The binder covers a patch of the bacterial L-ascorbate-6-phosphate lactonase UlaG where a charged loop runs into a short strand, offering exposed backbone alongside hydrophobic side chains. The binder is a nanobody, and both chains are numbered sequentially, without an antibody numbering scheme. Every structure here is modelled, and every verdict on binding is a prediction drawn from those models, not a measurement.

Target: MSKIQEITRESWILSTFPEWGTWLNEEIEQEVVPEGNFAMWWLGCVGVWIKTPGGANLCMDLWCGRGKSTKKVKDMVRGHQMANMAGVRKLQPNLRAAPMVLDPFAINEVDFILASHYHSDHIDVNVAAAIVNNPKLDHVKFVGPWHCAELWKNGVCLKSVLLL

Starting nanobody: EVQLQASGGGLVQAGGSLRLSCAASRSIIRFNAMGWYRQAPGKQRELVASIRSYGIEHYPDSVKGRFAISRDNAENTVYLQMNSLKPEDTAVYYCNTRIPAGREFWGQGTQVTVSS

Computed backbone of the complex, before any changes:
Amino acid sequence: MSKIQEITRESWILSTFPEWGTWLNEEIEQEVVPEGNFAMWWLGCVGVWIKTPGGANLCMDLWCGRGKSTKKVKDMVRGHQMANMAGVRKLQPNLRAAPMVLDPFAINEVDFILASHYHSDHIDVNVAAAIVNNPKLDHVKFVGPWHCAELWKNGVCLKSVLLL
Amino acid sequence: EVQLQASGGGLVQAGGSLRLSCAASRSIIRFNAMGWYRQAPGKQRELVASIRSYGIEHYPDSVKGRFAISRDNAENTVYLQMNSLKPEDTAVYYCNTRIPAGREFWGQGTQVTVSS
Repeated sequence: MSKIQEITRESWILSTFPEWGTWLNEEIEQEVVPEGNFAMWWLGCVGVWIKTPGGANLCMDLWCGRGKSTKKVKDMVRGHQMANMAGVRKLQPNLRAAPMVLDPFAINEVDFILASHYHSDHIDVNVAAAIVNNPKLDHVKFVGPWHCAELWKNGVCLKSVLLL
Repeated sequence: EVQLQASGGGLVQAGGSLRLSCAASRSIIRFNAMGWYRQAPGKQRELVASIRSYGIEHYPDSVKGRFAISRDNAENTVYLQMNSLKPEDTAVYYCNTRIPAGREFWGQGTQVTVSS
């Protein structure tokens, strides 16, 4: 059973040990996109944030979940590409090859949470919990293919999802 | 252009029930969050129920257990069932929807009066 109300910013911090704080959250929030353009941010792994001139915010494949346990992962290779790009964070309670660049609990505005497919680094229960538990984000739509919809329904108790 | 039409208000005795309806001019209820708010004279408008596009409902403590929001996607209508009504529930009730980029549409209000 999913216990979505037990997933909090504190539980997320203690399980994932993020290092970026809210700097990128604030940058995205403050960006004003001129007509004829869009803004795009890479969110680490495969995640992308897009902001439009009308102020619509689309967040695809954001992964804010825990990395691999250092005690159980003998094949975490020194010099892994993503770790080299983001730097190795020796105080993290777990290892992520991709950096944790966004605080999902500090998202103040988003319109769509999109998932391209069901793998765990494209769909994340912490992101979904942060959105669902935030009353200011009651307008947000979850959009994805059927397997992603099932993961959201089982993981955070969504009753319906917009299917691709 | 989204048009919302709230109806079903009226005068009711304390302890009674009413069901409010909010009909939308387009097929928006399936895709968007819908909410019911109320405003008594001299007070700020306050949320009394919401239902999100993915079906999760929210209620403030003042109405939890007494009010229930629901939607009928085929009829493009959102409902507010109000039970165990109290005089302090007297207000003008409004429905709204919130859509991408921070935009909102509001229906005209319907008066609910609960006599003691």

The starting design, our first incumbent, engages through all three CDR loops. CDR1 touches the target's H139, K141 and L162, CDR2 hydrogen-bonds to target backbone, and CDR3 reaches the target's D111, F112 and D138.

Predicted binding, given R52E, S53V and G55A in CDR2, drops sharply. R52 and S53 normally hydrogen-bond to the backbone of the target's V132 and V140, while the binder's G55 only grazes the surface. The variant has no reliable pose. Glutamate may be repelled by the target's D138, and valine has no hydroxyl to offer, but the effects cannot be separated.

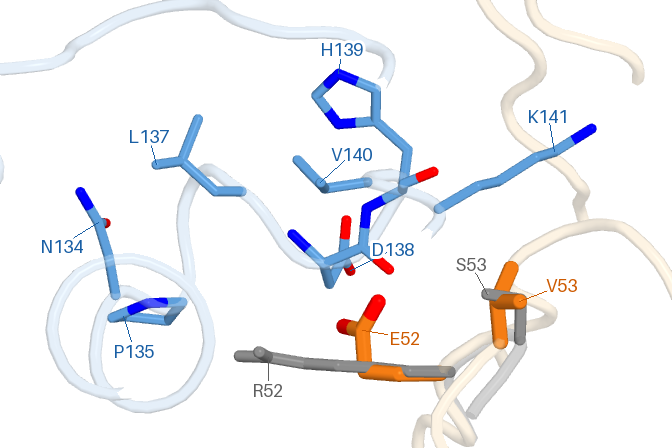
R52E and S53V are laid onto the incumbent's pose near target D138 and V140, with old side chains gray, new ones orange and target residues blue. Each close-up shows one of several predicted models, with close polar atoms joined by dashes; only those that persist from model to model count as bonds in the text.

Put simply, N32D, Y54I and R98N are predicted to make the binder stick far less tightly. In the incumbent, N32 hydrogen-bonds to the target's K141, Y54 rests against its V132, F142 and L158, and R98 forms a salt bridge with its D138. No dependable complex emerges, plausibly because a ring and a positive charge go together.

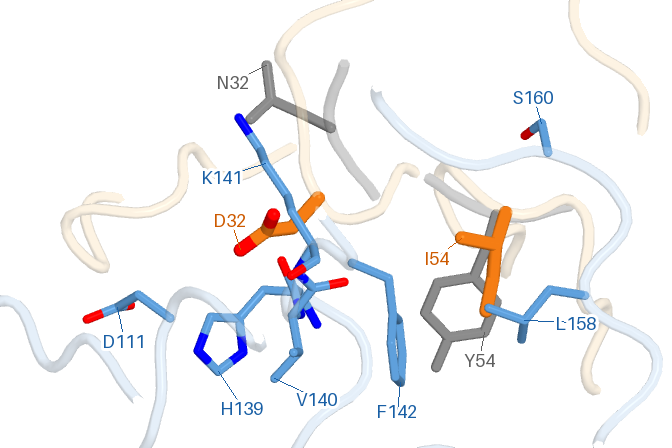
Y54I and N32D are overlaid on the incumbent's pose near target K141, F142 and L158.

With Y54L, G55S and I56V in place, the binder is expected to underperform the incumbent badly. The binder's G55 and I56 make only glancing contact, so suspicion falls on losing the ring at 54. Replacing glycine could also strain the CDR2 turn, and the model settles on no pose that could decide the matter.

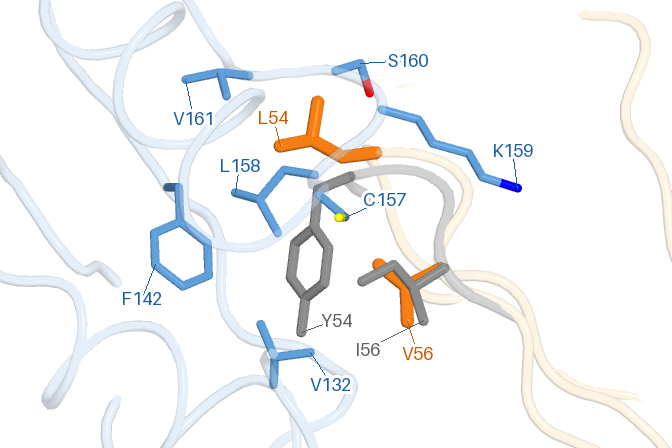
Y54L and I56V are overlaid on the incumbent's pose near target V132, F142 and L158.

The computed binding call for Y54W with P100I is a heavy loss, with no trustworthy pose. Tryptophan keeps an aromatic ring but may be too bulky, while removing proline may loosen CDR3 where it leans on the target's D111 and F112.

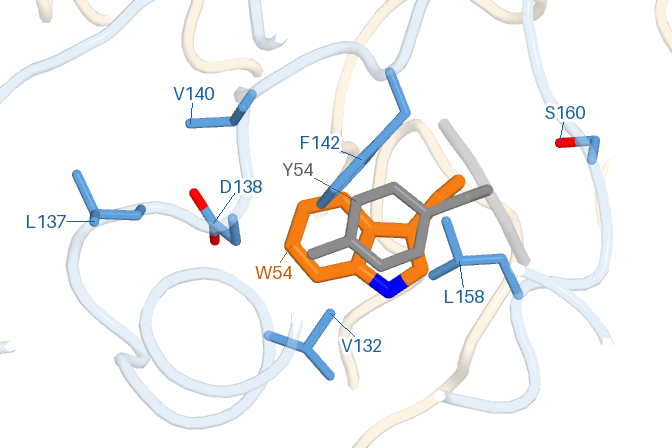
Y54W is shown with target V132, F142 and L158.

Modelled binding, given I99D alone, drops steeply, and the pose becomes uncertain. This CDR3 isoleucine merely brushes the target's D111, so lost contacts do not explain the result. The new aspartate may repel D111 or disturb its own loop.

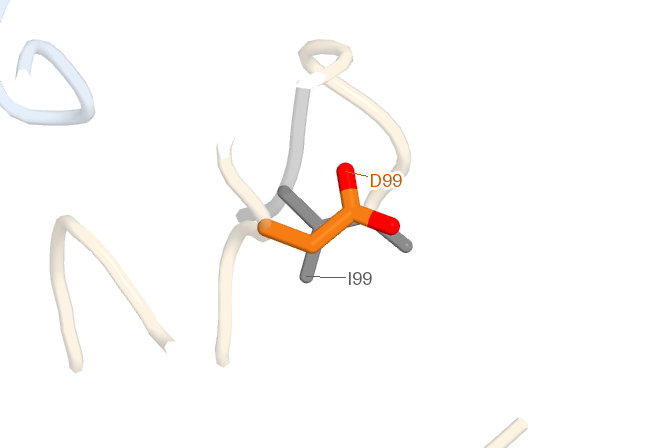
I99D is overlaid on the incumbent's pose, with no target residue close enough to draw.

Together, N32R, A33S and S53V should, by prediction, make the binder hold on much less tightly. No convincing pose remains. Arginine brings a positive charge toward the target's K141, serine replaces a methyl resting on its H139, and valine again removes the hydroxyl at 53. Any of these could contribute.

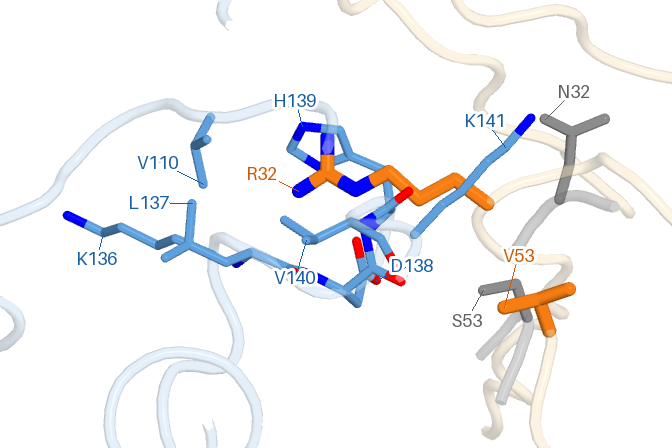
N32R and S53V are overlaid on the incumbent's pose near target H139, V140 and K141.

With I56Y, H58Y and I99L in place, the binder is predicted to outperform the incumbent. Where I56 hardly reached, Y56 lies against the target's V132, C157 and L158 and hydrogen-bonds to the backbone of V156 and C157. The binder's R98 also gains a hydrogen bond to target H139. Neither Y58 nor L99 makes lasting contact, so Y56 is the likeliest contributor, though it is not tested alone. This variant becomes the incumbent.

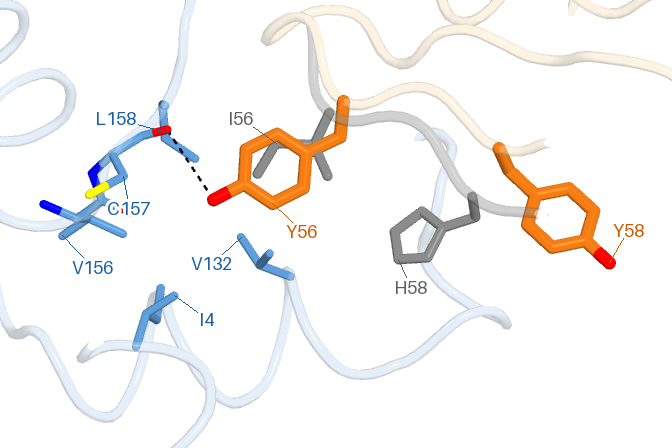
I56Y and H58Y are shown with target V132, V156, C157 and L158.

The predicted call for S53E is a large loss. Serine hydrogen-bonds to the backbone of the target's V140, and the glutamate variant finds no credible pose. A carboxylate cannot donate a hydrogen bond, so it probably suits a site lined with backbone carbonyls poorly, even with the target's K141 nearby.

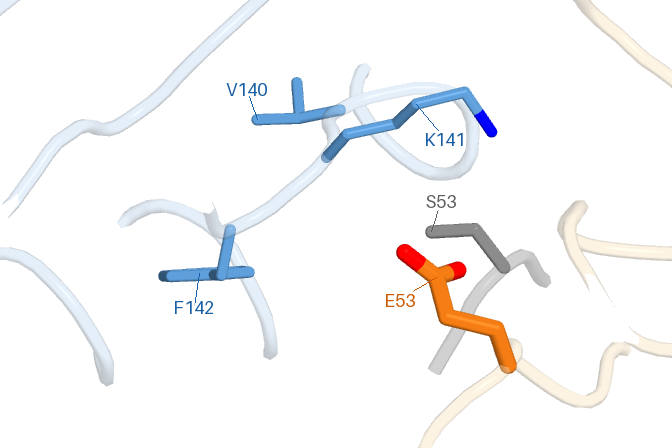
S53E is shown with target V140, K141 and F142.

Expected binding, given R52T and R98Y, falls a long way, leaving no reliable complex. Both arginines contact the target's D138, with R52 also bonding to the backbone of V132 and R98 to H139. Removing both charges likely leaves that aspartate without a partner.

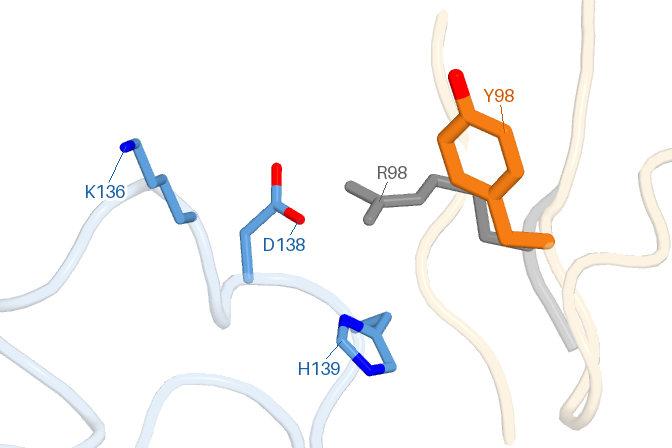
R98Y is overlaid on the incumbent's pose near target K136, D138 and H139.

In short, F31D with S53Q makes the modelled binder stick more tightly. In CDR1, residue 31 gives up its contact with the target's L162 and just skims K141. The longer Q53 lies along the target's K141 and F142, and its backbone hydrogen-bond partner becomes F142. Unlike glutamate, its neutral amide can both donate and accept.

The pose shifts as well. The binder's A33 and S50 now meet target D138, R52 trades the backbone of V132 for that of I131, and Y54 leaves V132 and L158 to sit against F142, A149, W152 and K153. Both edits are carried forward.

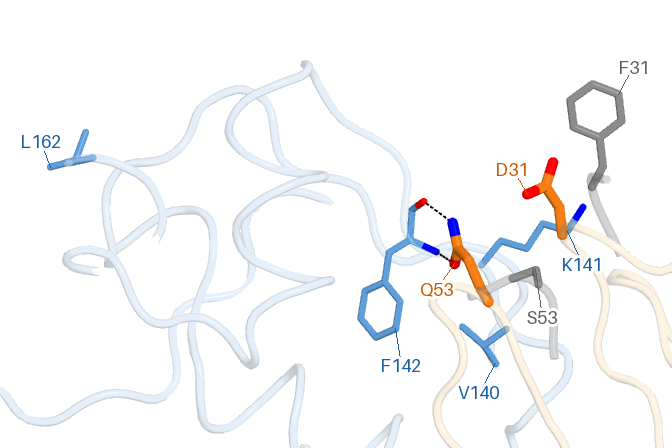
S53Q and F31D are shown with target K141, F142 and L162.

With Y54F and R98W in place, the binder is computed to fall far short of the incumbent, and its pose is unresolved. Phenylalanine keeps the ring and loses only a hydroxyl, whereas tryptophan cannot form the salt bridge to the target's D138. The latter looks more damaging, though the pair cannot prove it.

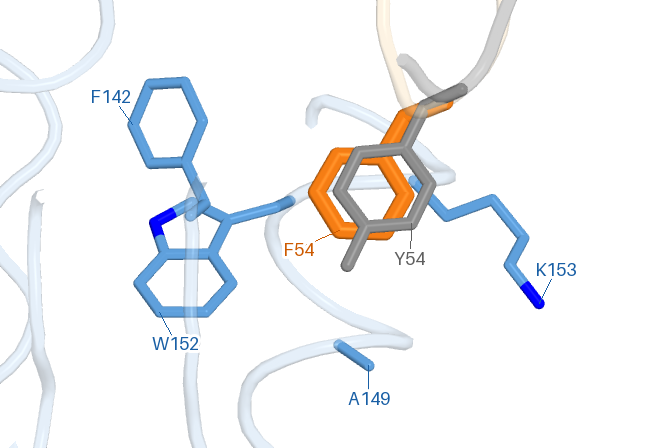
Y54F is shown with target F142, A149, W152 and K153.

The modelled call for Y56W is a loss. In the shifted pose, Y56 touches the target's I4 and V132 and hydrogen-bonds to the backbone of W152 and G155. Tryptophan contacts V132, F142 and W152 but drops those bonds, and the binder's R52 and Y54 lose their packing against target I131 and F142, respectively. A bigger ring apparently cannot replace a well-placed hydroxyl.

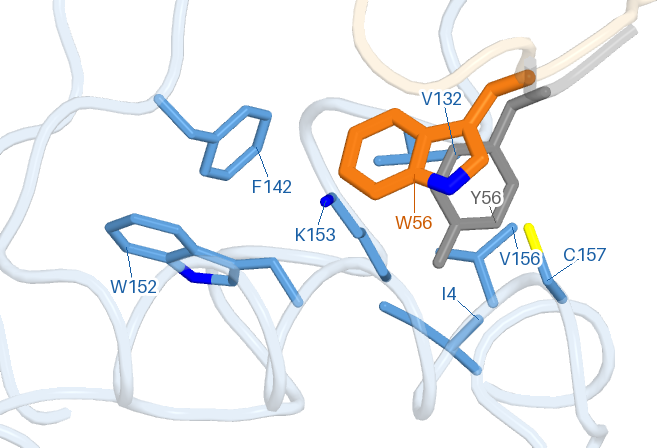
Y56W is shown with target I4, V132, F142 and W152.

Predicted binding, given A101L in CDR3, rises. Leucine keeps alanine's backbone hydrogen bond to the target's D111 and adds packing against A56, D111 and F112. It probably fills hydrophobic space that a methyl group leaves open, and this variant takes over as the incumbent.

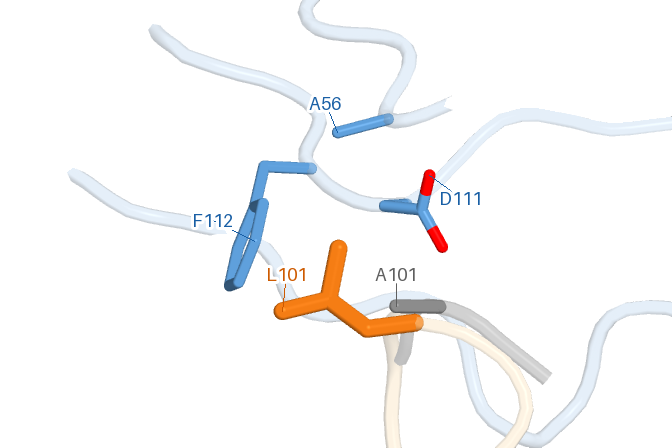
A101L is shown with target A56, D111 and F112.

Put simply, the reversion Q53S is expected to make the binder stick much less tightly. Serine returns to the backbone of the target's V140, and the pose shifts again. The binder's R52 and Y54 regain target V132, but R52 loses its bonds to the backbone of L137 and V140, and A33 leaves D138. Because this edit stands alone, it shows that the incumbent depends on Q53, seemingly to set the pose.

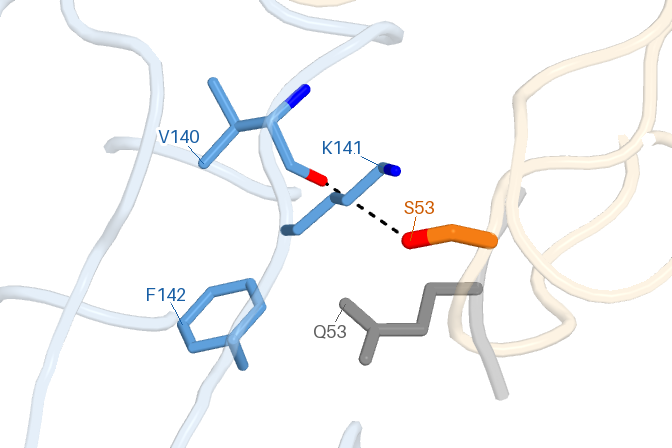
Q53S is shown with target V140, K141 and F142.

With R52M, Q53S and P100G in place, the binder is predicted to trail the incumbent by a wide margin, with no dependable pose. Q53S is already costly alone. Methionine also lacks the donors R52 offers the backbone of target I131, L137 and V140, and glycine removes the proline ring lying against target D111, F112 and K141.

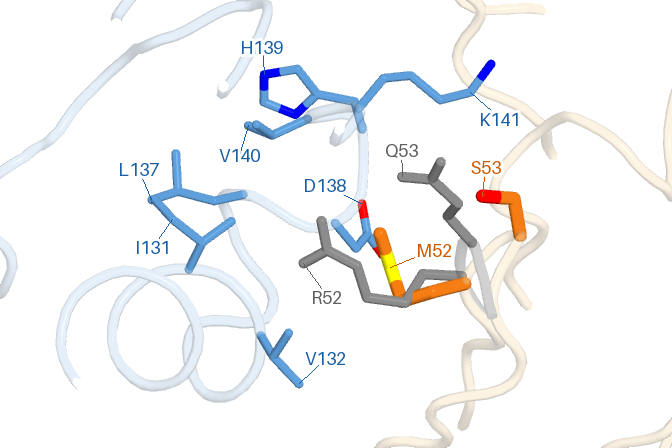
R52M and Q53S are overlaid on the incumbent's pose near target I131, L137, D138 and V140.

The best design overall carries F31D, S53Q, I56Y, H58Y, I99L and A101L. It is predicted to bind far better than the start, with a confidently modelled interface.

Final nanobody: EVQLQASGGGLVQAGGSLRLSCAASRSIIRDNAMGWYRQAPGKQRELVASIRQYGYEYYPDSVKGRFAISRDNAENTVYLQMNSLKPEDTAVYYCNTRLPLGREFWGQGTQVTVSS

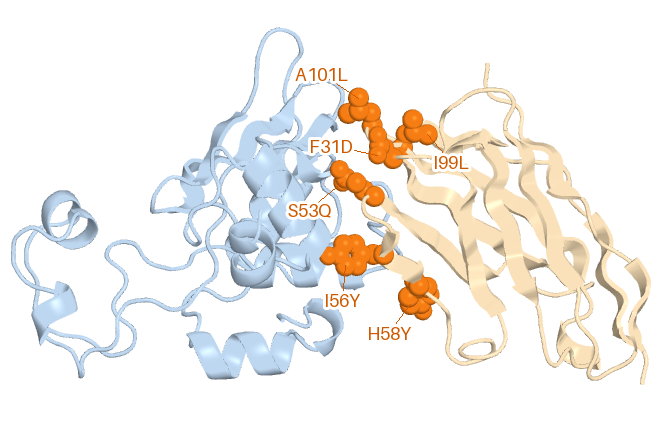
The final complex shows the target in pale blue and the binder in pale orange, with side chains that differ from the start as orange spheres.

The predictions favor a binder that surrounds the target's D138 and supplies hydrogen-bond donors to the exposed backbone nearby. That means arginines at binder positions 52 and 98, small residues at 33 and 50, and amides at 32 and 53, with glutamine at 53 reaching the backbone of target F142. They also favor tyrosines at 54 and 56 against the hydrophobic surface around the target's V132, F142 and W152, and proline at 100 with leucine at 101 over its D111 and F112.

The clearest things to avoid, each tested alone, are glutamate or serine in the place glutamine suits at 53, aspartate at 99 and tryptophan at 56. Every variant that replaces R52, Y54, R98 or P100 also fares badly in the models, but always alongside other edits, so the case for keeping each is less direct.